# Designing a minibinder against a DNA repair methyltransferase

The target is methylated-DNA--protein-cysteine methyltransferase from Saccharopolyspora: MSLSWSAFASPFGELTVVATASGVCRVDFAGPDRALGEFDEAALSRDTGVASEAARQLGEYFARQRREFDLPIEWEPLEGLRLHVLRTLHEMVPFGETVSYKQLAELSGRPEASRAVGTIMGSNPVPLLVPCHRVLASGGGLGGFGPGLEAKRRLLVLEGVLEPSLLELDLLS

The starting design is a 63-residue minibinder with two helices: MKSKKEIQKEFYQQFFKLFREVLKKYSGPEGREKRRELKREYFRMFLEFSKLILRLEEDEDFF

This is the structural model for those sequences.
Amino acid sequence: MSLSWSAFASPFGELTVVATASGVCRVDFAGPDRALGEFDEAALSRDTGVASEAARQLGEYFARQRREFDLPIEWEPLEGLRLHVLRTLHEMVPFGETVSYKQLAELSGRPEASRAVGTIMGSNPVPLLVPCHRVLASGGGLGGFGPGLEAKRRLLVLEGVLEPSLLELDLLS
Amino acid sequence: MKSKKEIQKEFYQQFFKLFREVLKKYSGPEGREKRRELKREYFRMFLEFSKLILRLEEDEDFF
Repeated sequence: MSLSWSAFASPFGELTVVATASGVCRVDFAGPDRALGEFDEAALSRDTGVASEAARQLGEYFARQRREFDLPIEWEPLEGLRLHVLRTLHEMVPFGETVSYKQLAELSGRPEASRAVGTIMGSNPVPLLVPCHRVLASGGGLGGFGPGLEAKRRLLVLEGVLEPSLLELDLLS
Repeated sequence: MKSKKEIQKEFYQQFFKLFREVLKKYSGPEGREKRRELKREYFRMFLEFSKLILRLEEDEDFF
């Protein structure tokens, strides 16, 4: 059984996407040397299948030409509350909107589980497509994000949730 | 007698369950656009309900 993958440049550095025939299973904010180290090389197929399409759509997202992804997600390795919360986030929290950890627990039908939701966000294998950057701490903080809080802030600026800084406006011009 | 938190928990659980039942009626490729519309409507309703719950939590006479 082969896995497809693609690596491509983004405003956040090189990204790598890995997919099964059933869907995207990994998005890494890293190049392929780092991102693919745990996969069997004989099973990898570059720039094919679902991963090739995912790279195309992510490119459109970074170019502000796409707000929603039309890509399957490989859910099979996930189970229990983790699966449920990540699926809820993927299905329900759209581009340009945010929720708190508590609100995501509530939206998932598990209002008592906000601490577990925070832990689950930290282990999201498919950021961007499952938009953990849209989940914020109560009280105004960003919370956490595996690729780093600056990347999270910049994604929220891209999505129109936060205003760009004056420095960012200079850099964009 | 159920507490405020228990009532809210049951409501969010039932609201989510109902939404899942509605989505099932539009499964398959032909239902994709309708499911997208319903998800956005459900999220908007969730946000409005969250505002109402916050207001009721501030109202000491609610219970």

The target site combines helices and loops. It offers nonpolar side chains at M92, V93, P94, V99 and L107, acidic ones at E68, D70, E91, E97, E106 and E112, and a basic one at K102.

All structures and outcomes here are predicted by computation, and none is measured. Each trial modifies the best design so far, and substitutions always refer to the binder. The starting design has no reliably predicted position on the target, so its contacts are unknown.

## Aromatic and basic residues along the binder's helices

Trial 1 makes F19V+Y42I+F46Y, and the modelled interface deteriorates relative to the starting design. Two rings give way to smaller, β-branched side chains, which generally suit helices less well, and a third gains a hydroxyl. Neither design is placed reliably, so contacts cannot explain the decline.

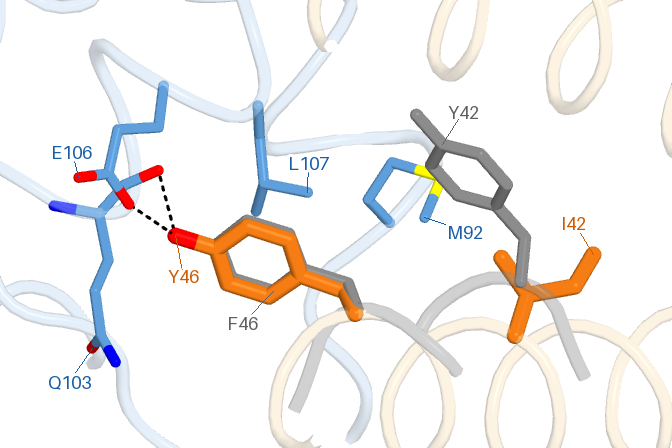
F46Y and Y42I with target M92, Q103, E106 and L107; in the close-ups, old side chains are gray, new ones orange and target residues blue. The close-ups each come from a single predicted structure, whose polar contacts are dashed; some don't hold up in repeat predictions, and the text doesn't count them.

Trial 2, R36A+K39R+F46Y, leaves the score essentially unchanged. The binder's second helix loses a positive charge, exchanges one basic residue for another and gains a hydroxyl. Its position remains uncertain, and the starting design is retained.

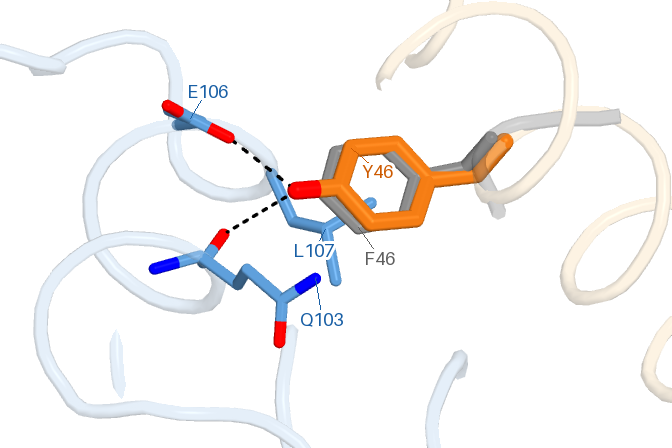
F46Y with target Q103, E106 and L107.

In trial 3, F16E+K39R is inferior by the score. Glutamate puts a charge into a hydrophobic stretch of the binder's first helix. That could be costly if the position is buried, though there are no dependable contacts to confirm it.

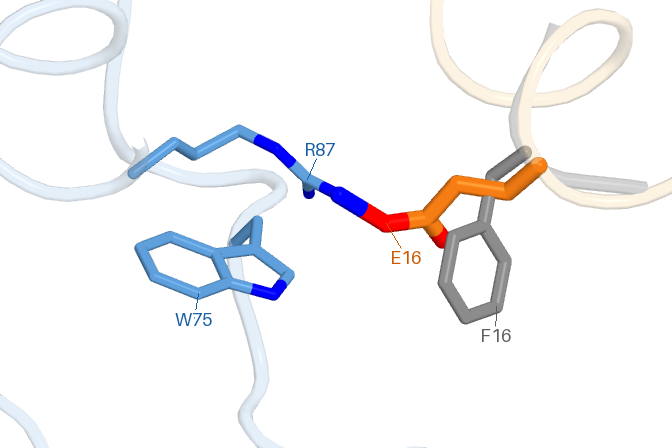
F16E with target W75 and R87, the old binder superimposed on the new pose.

With Y12K+R36N+F46Y in trial 4, the modelled interface deteriorates. The binder trades a ring for a flexible, charged lysine and acquires asparagine, a relatively poor helix former. Either could contribute, but the arrangement of the complex is still unresolved.

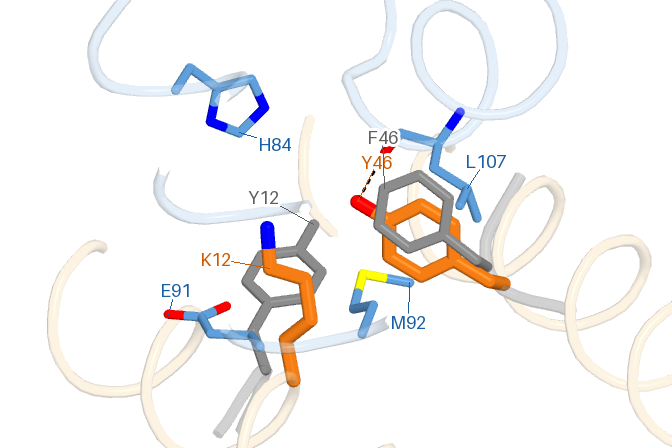
F46Y and Y12K with target H84, E91, M92 and L107, the old binder overlaid on the new pose.

Trial 5 introduces K9G+Y12W+L47A and is inferior to the starting design by the score. Glycine tends to loosen helices, tryptophan needs more room than tyrosine, and alanine offers less nonpolar surface than leucine. Without a trustworthy placement, these remain only possible causes.

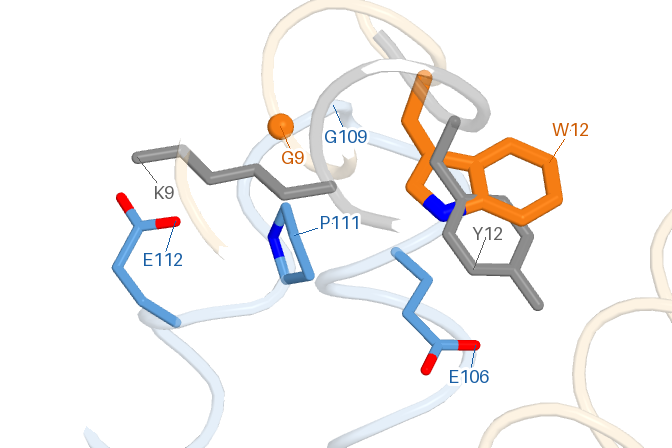
Y12W and K9G with target E106, G109, P111 and E112.

Trial 6 tests K9R+F46L, and the modelled interface deteriorates. Arginine preserves the positive charge, while leucine keeps hydrophobic character without the ring. Shape may therefore matter, although the binder again lacks a settled position from which to judge.

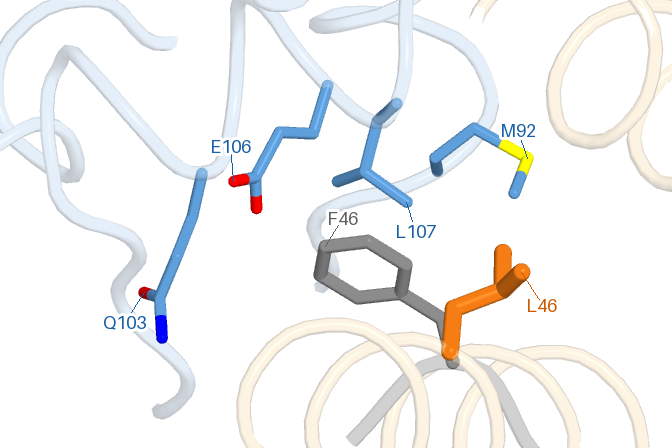
F46L with target M92, Q103, E106 and L107.

R40Y+Y42P+F46H, in trial 7, is inferior by the score. Contacts remain unknown, but proline cannot donate a backbone hydrogen bond and may disrupt the binder's second helix. The starting design is still the best design so far.

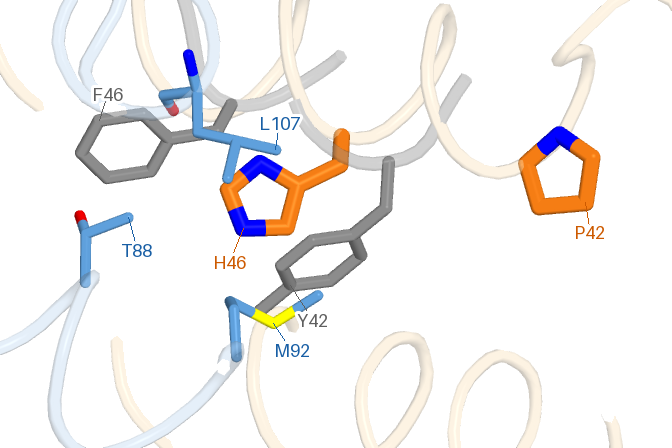
F46H and Y42P with target T88, M92 and L107, the old binder superimposed on the new pose.

## Around target M92 and K102

Trial 8 makes K4V+F16L+L54D, and the modelled interface improves greatly. The binder now has a confidently predicted position. Its L16 rests against target T88 and M92, while its D54 forms a salt bridge with target K102, despite lying near the similarly charged E106. Binder V4 makes no consistent contact.

Leucine may fit beside the target's methionine better than a broad, rigid ring does, and aspartate supplies a charge pairing that the former L54 could not. Because the substitutions arrive together, none can be given the credit alone. All three are carried forward.

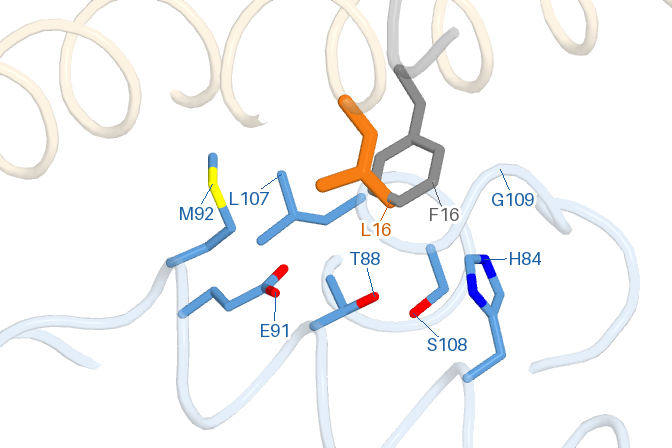
F16L with target H84, T88, E91, M92, L107, S108 and G109.

## The target surface from V93 to L107

In trial 9, F43N+L47Y+E57Q makes the modelled interface deteriorate sharply. In the best design so far, binder F43 lies against target V93, P94, E97 and V99, binder L47 only grazes target E97 and Q103, and binder E57 pairs with target K102. The variant can no longer be placed reliably. A small, polar asparagine is probably a poor cover for that largely nonpolar patch, although the added tyrosine and the lost charge may also matter.

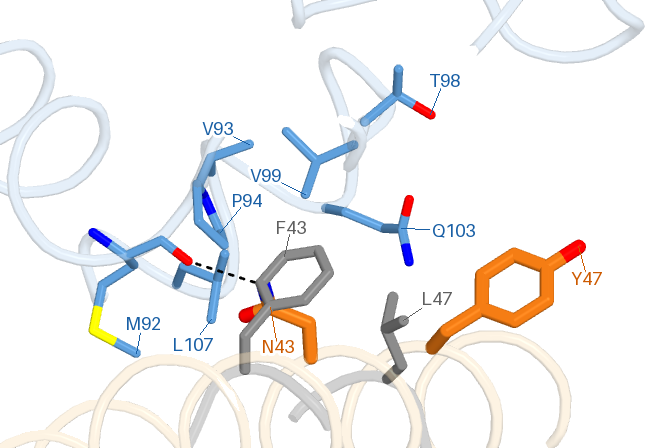
F43N and L47Y with target M92, V93, P94, T98, V99, Q103 and L107.

Trial 10, F43M+F46M, is far inferior by the score. Before the change, binder F46 extends the packing of F43 onto target Q103, E106 and L107; afterwards, the binder's position is uncertain. Methionine is nonpolar too, so hydrophobicity alone seems insufficient. At least one of these positions probably needs the flat, rigid surface of a ring. The trial 8 design stays.

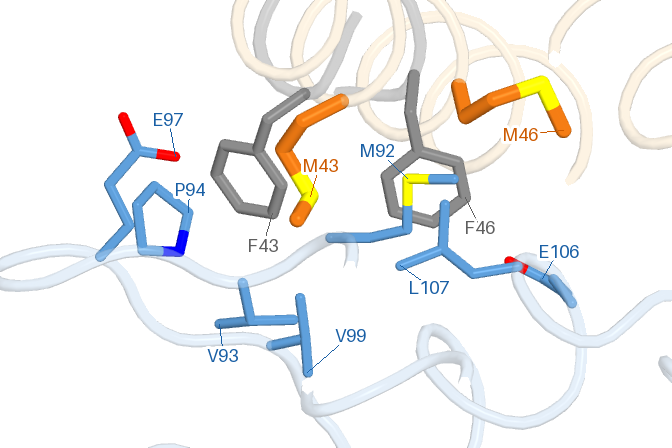
F43M and F46M with target M92, V93, P94, E97, V99, E106 and L107.

## The target helix bearing K102 and E106

With Q13E+L52I+E57K in trial 11, the modelled interface improves. Binder position 57 changes partners: glutamate pairs with target K102, whereas lysine pairs with target E106 and sits near the like charge of K102. The lysine may also offset the repulsion between binder D54 and target E106. Binder Q13 touches target G109 and hydrogen-bonds to its backbone, and E13 gives up both interactions. Position 52 has no persistent contact in either design.

Elsewhere, binder Q8 gains packing against target E106, and binder Y12 and F15 against target L107, while binder S50 loses its hydrogen bond to E106. The benefit may thus come from a wider resettling as much as from the charge reversal. All three substitutions are kept.

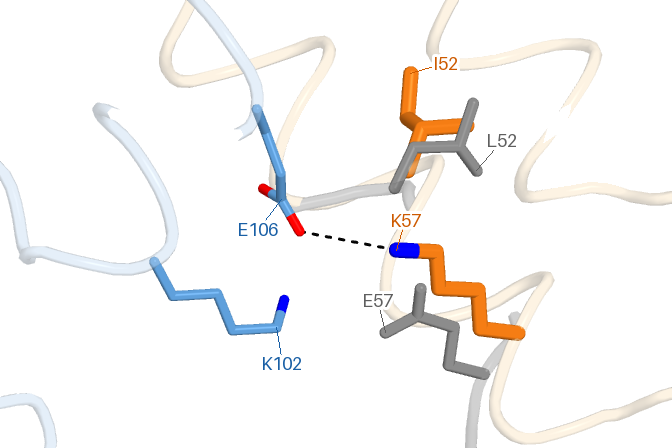
E57K and L52I with target K102 and E106.

Trial 12 introduces R20L+F46D, which is far inferior by the score and is discarded. It removes the salt bridge from binder R20 to target E91, along with the ring that covers target Q103 and L107, and no dependable placement remains. Burying aspartate against leucine is likely to be costly, but that effect cannot be separated from the loss of arginine.

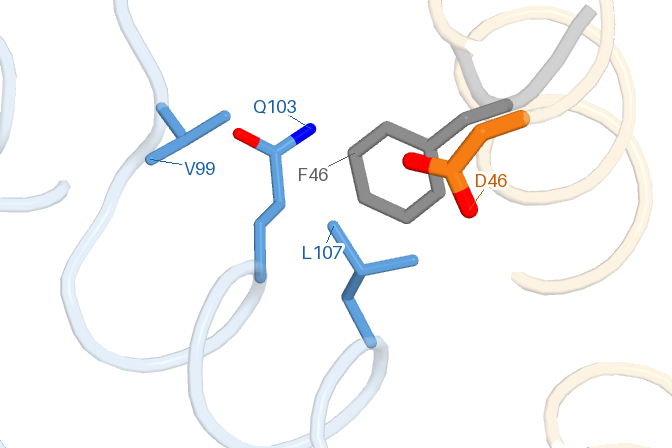
F46D with target V99, Q103 and L107, the variant overlaid on the earlier design's pose.

## Target E91, M92 and the acidic loop at E68

Trial 13, L38I+K39T, is superior by the score. Binder K39 forms a salt bridge with target E68, hydrogen-bonds to the backbone of H90 and lies along E91, M92, V93 and P94. The shorter T39 keeps only the M92 contact, and binder R36 takes over the pairing with target E68. Neither leucine nor isoleucine at position 38 engages the target steadily.

A residue with many contacts can evidently be dispensable. Threonine may relieve crowding while R36 preserves the charge pairing, though the contacts alone do not explain the gain, and L38I could act within the binder. Both substitutions join the best design so far.

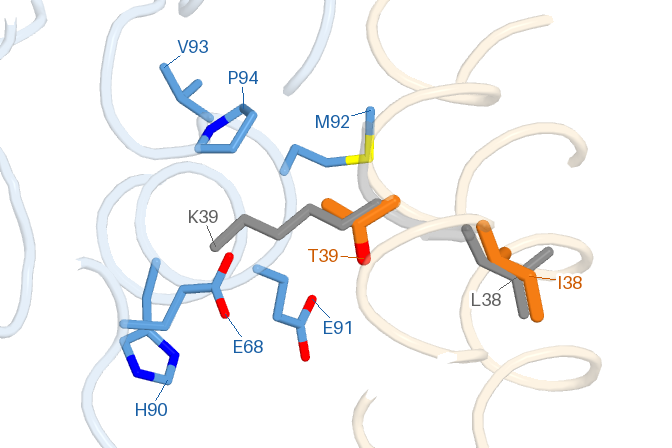
K39T and L38I with target E68, H90, E91, M92, V93 and P94.

Trial 14 makes F19L+R32K, and the modelled interface deteriorates severely. Binder F19 spans target E91 and M92, whereas L19 reaches only M92. Binder R32 forms a salt bridge with target D70, whereas K32 ends up near the positively charged target R66. Packing is also lost between binder K9 and target P111, and between binder F15 and target M92.

Both substitutions look conservative, yet the breadth of the ring, the reach of arginine, or both may help hold the helices in position. Neither is kept.

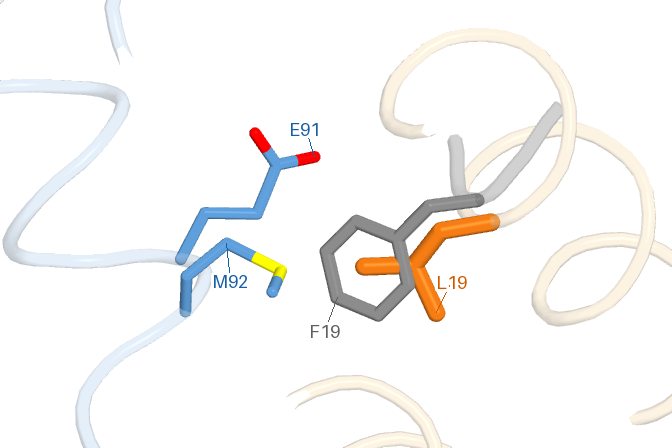
F19L with target E91 and M92.

## The target loop around P94

In trial 15, R20Q+F43R+K57E is far inferior by the score. The binder loses the basic residues that pair with target E91 and E106, and its position becomes uncertain. Arginine also brings a charge to where binder F43 meets target V93, P94 and V99, a likely mismatch even with E97 nearby. Since E57 is compatible with a well-defined complex in trial 8, suspicion falls more on the other two substitutions.

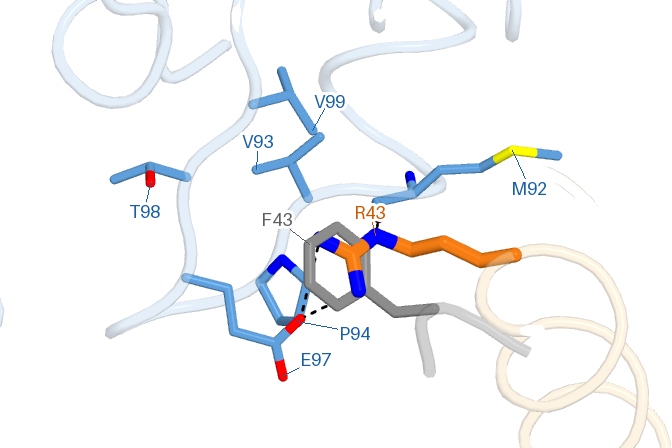
F43R with target M92, V93, P94, E97, T98 and V99.

Trial 16 tests Q8H+F43V, and the modelled interface deteriorates greatly. Binder Q8 lies against target E106 and binder F43 against the P94 loop, but the variant has no reliable contacts to compare. Valine is nonpolar yet probably too short to cover the patch. That reading fits the other replacements of F43, although each comes with additional substitutions, and histidine may contribute here.

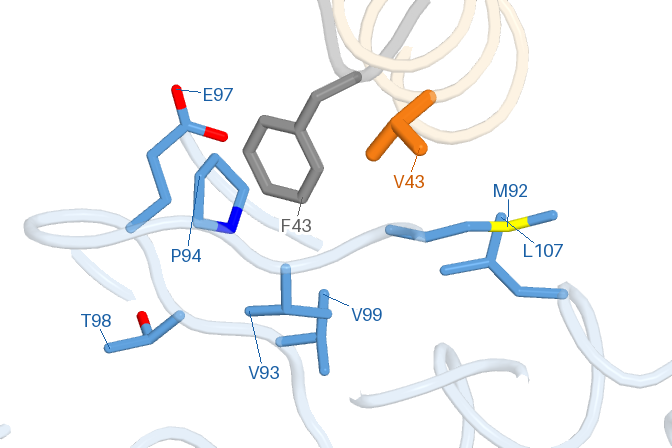
F43V with target M92, V93, P94, E97, T98, V99 and L107.

## The whole interface

The overall best design comes from trial 13 and carries K4V+Q13E+F16L+L38I+K39T+L52I+L54D+E57K. It is far superior to the starting design by the score, and its interface is predicted with confidence.

Its sequence is: MKSVKEIQKEFYEQFLKLFREVLKKYSGPEGREKRREITREYFRMFLEFSKIIDRLKEDEDFF

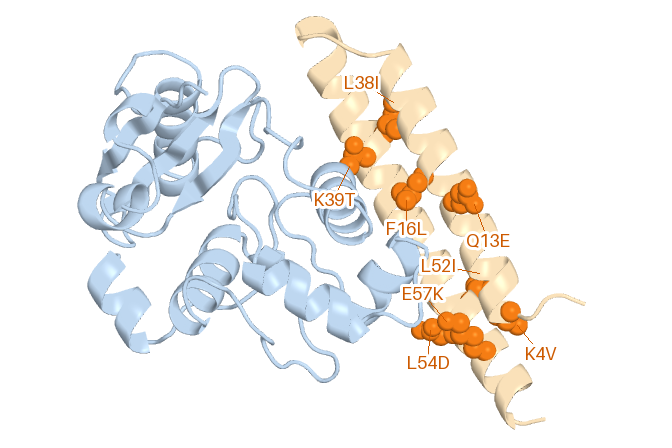
The whole final complex, with the target pale blue, the binder pale orange and side chains that differ from the start as orange spheres.

The predictions favor a nonpolar center with closely fitted shapes. On the binder's first helix, aromatic Y12, F15 and F19 join the smaller L16 to cover target M92 and L107. On the second, F43 covers target V93, P94 and V99, and F46 meets target Q103 and L107. A compact threonine suits binder position 39, beside target M92.

Around that center, the favored design mostly presents basic side chains to the target's acids. Binder K9, R20, R32, R36, R40 and K57 pair with target E112, E91, D70, E68, E97 and E106, respectively. Binder D54 complements target K102, and hydrogen bonds link binder S50 to target Q103 and binder R40 to the backbone of target F95.

Because every trial combines substitutions, advice on single positions is an inference. Within that limit, the predictions favor keeping phenylalanine at binder positions 19, 43 and 46 and arginine at 20 and 32. They argue against putting charges in the nonpolar center, placing glycine or proline within the helices, and assuming that any hydrophobic side chain can stand in for a ring.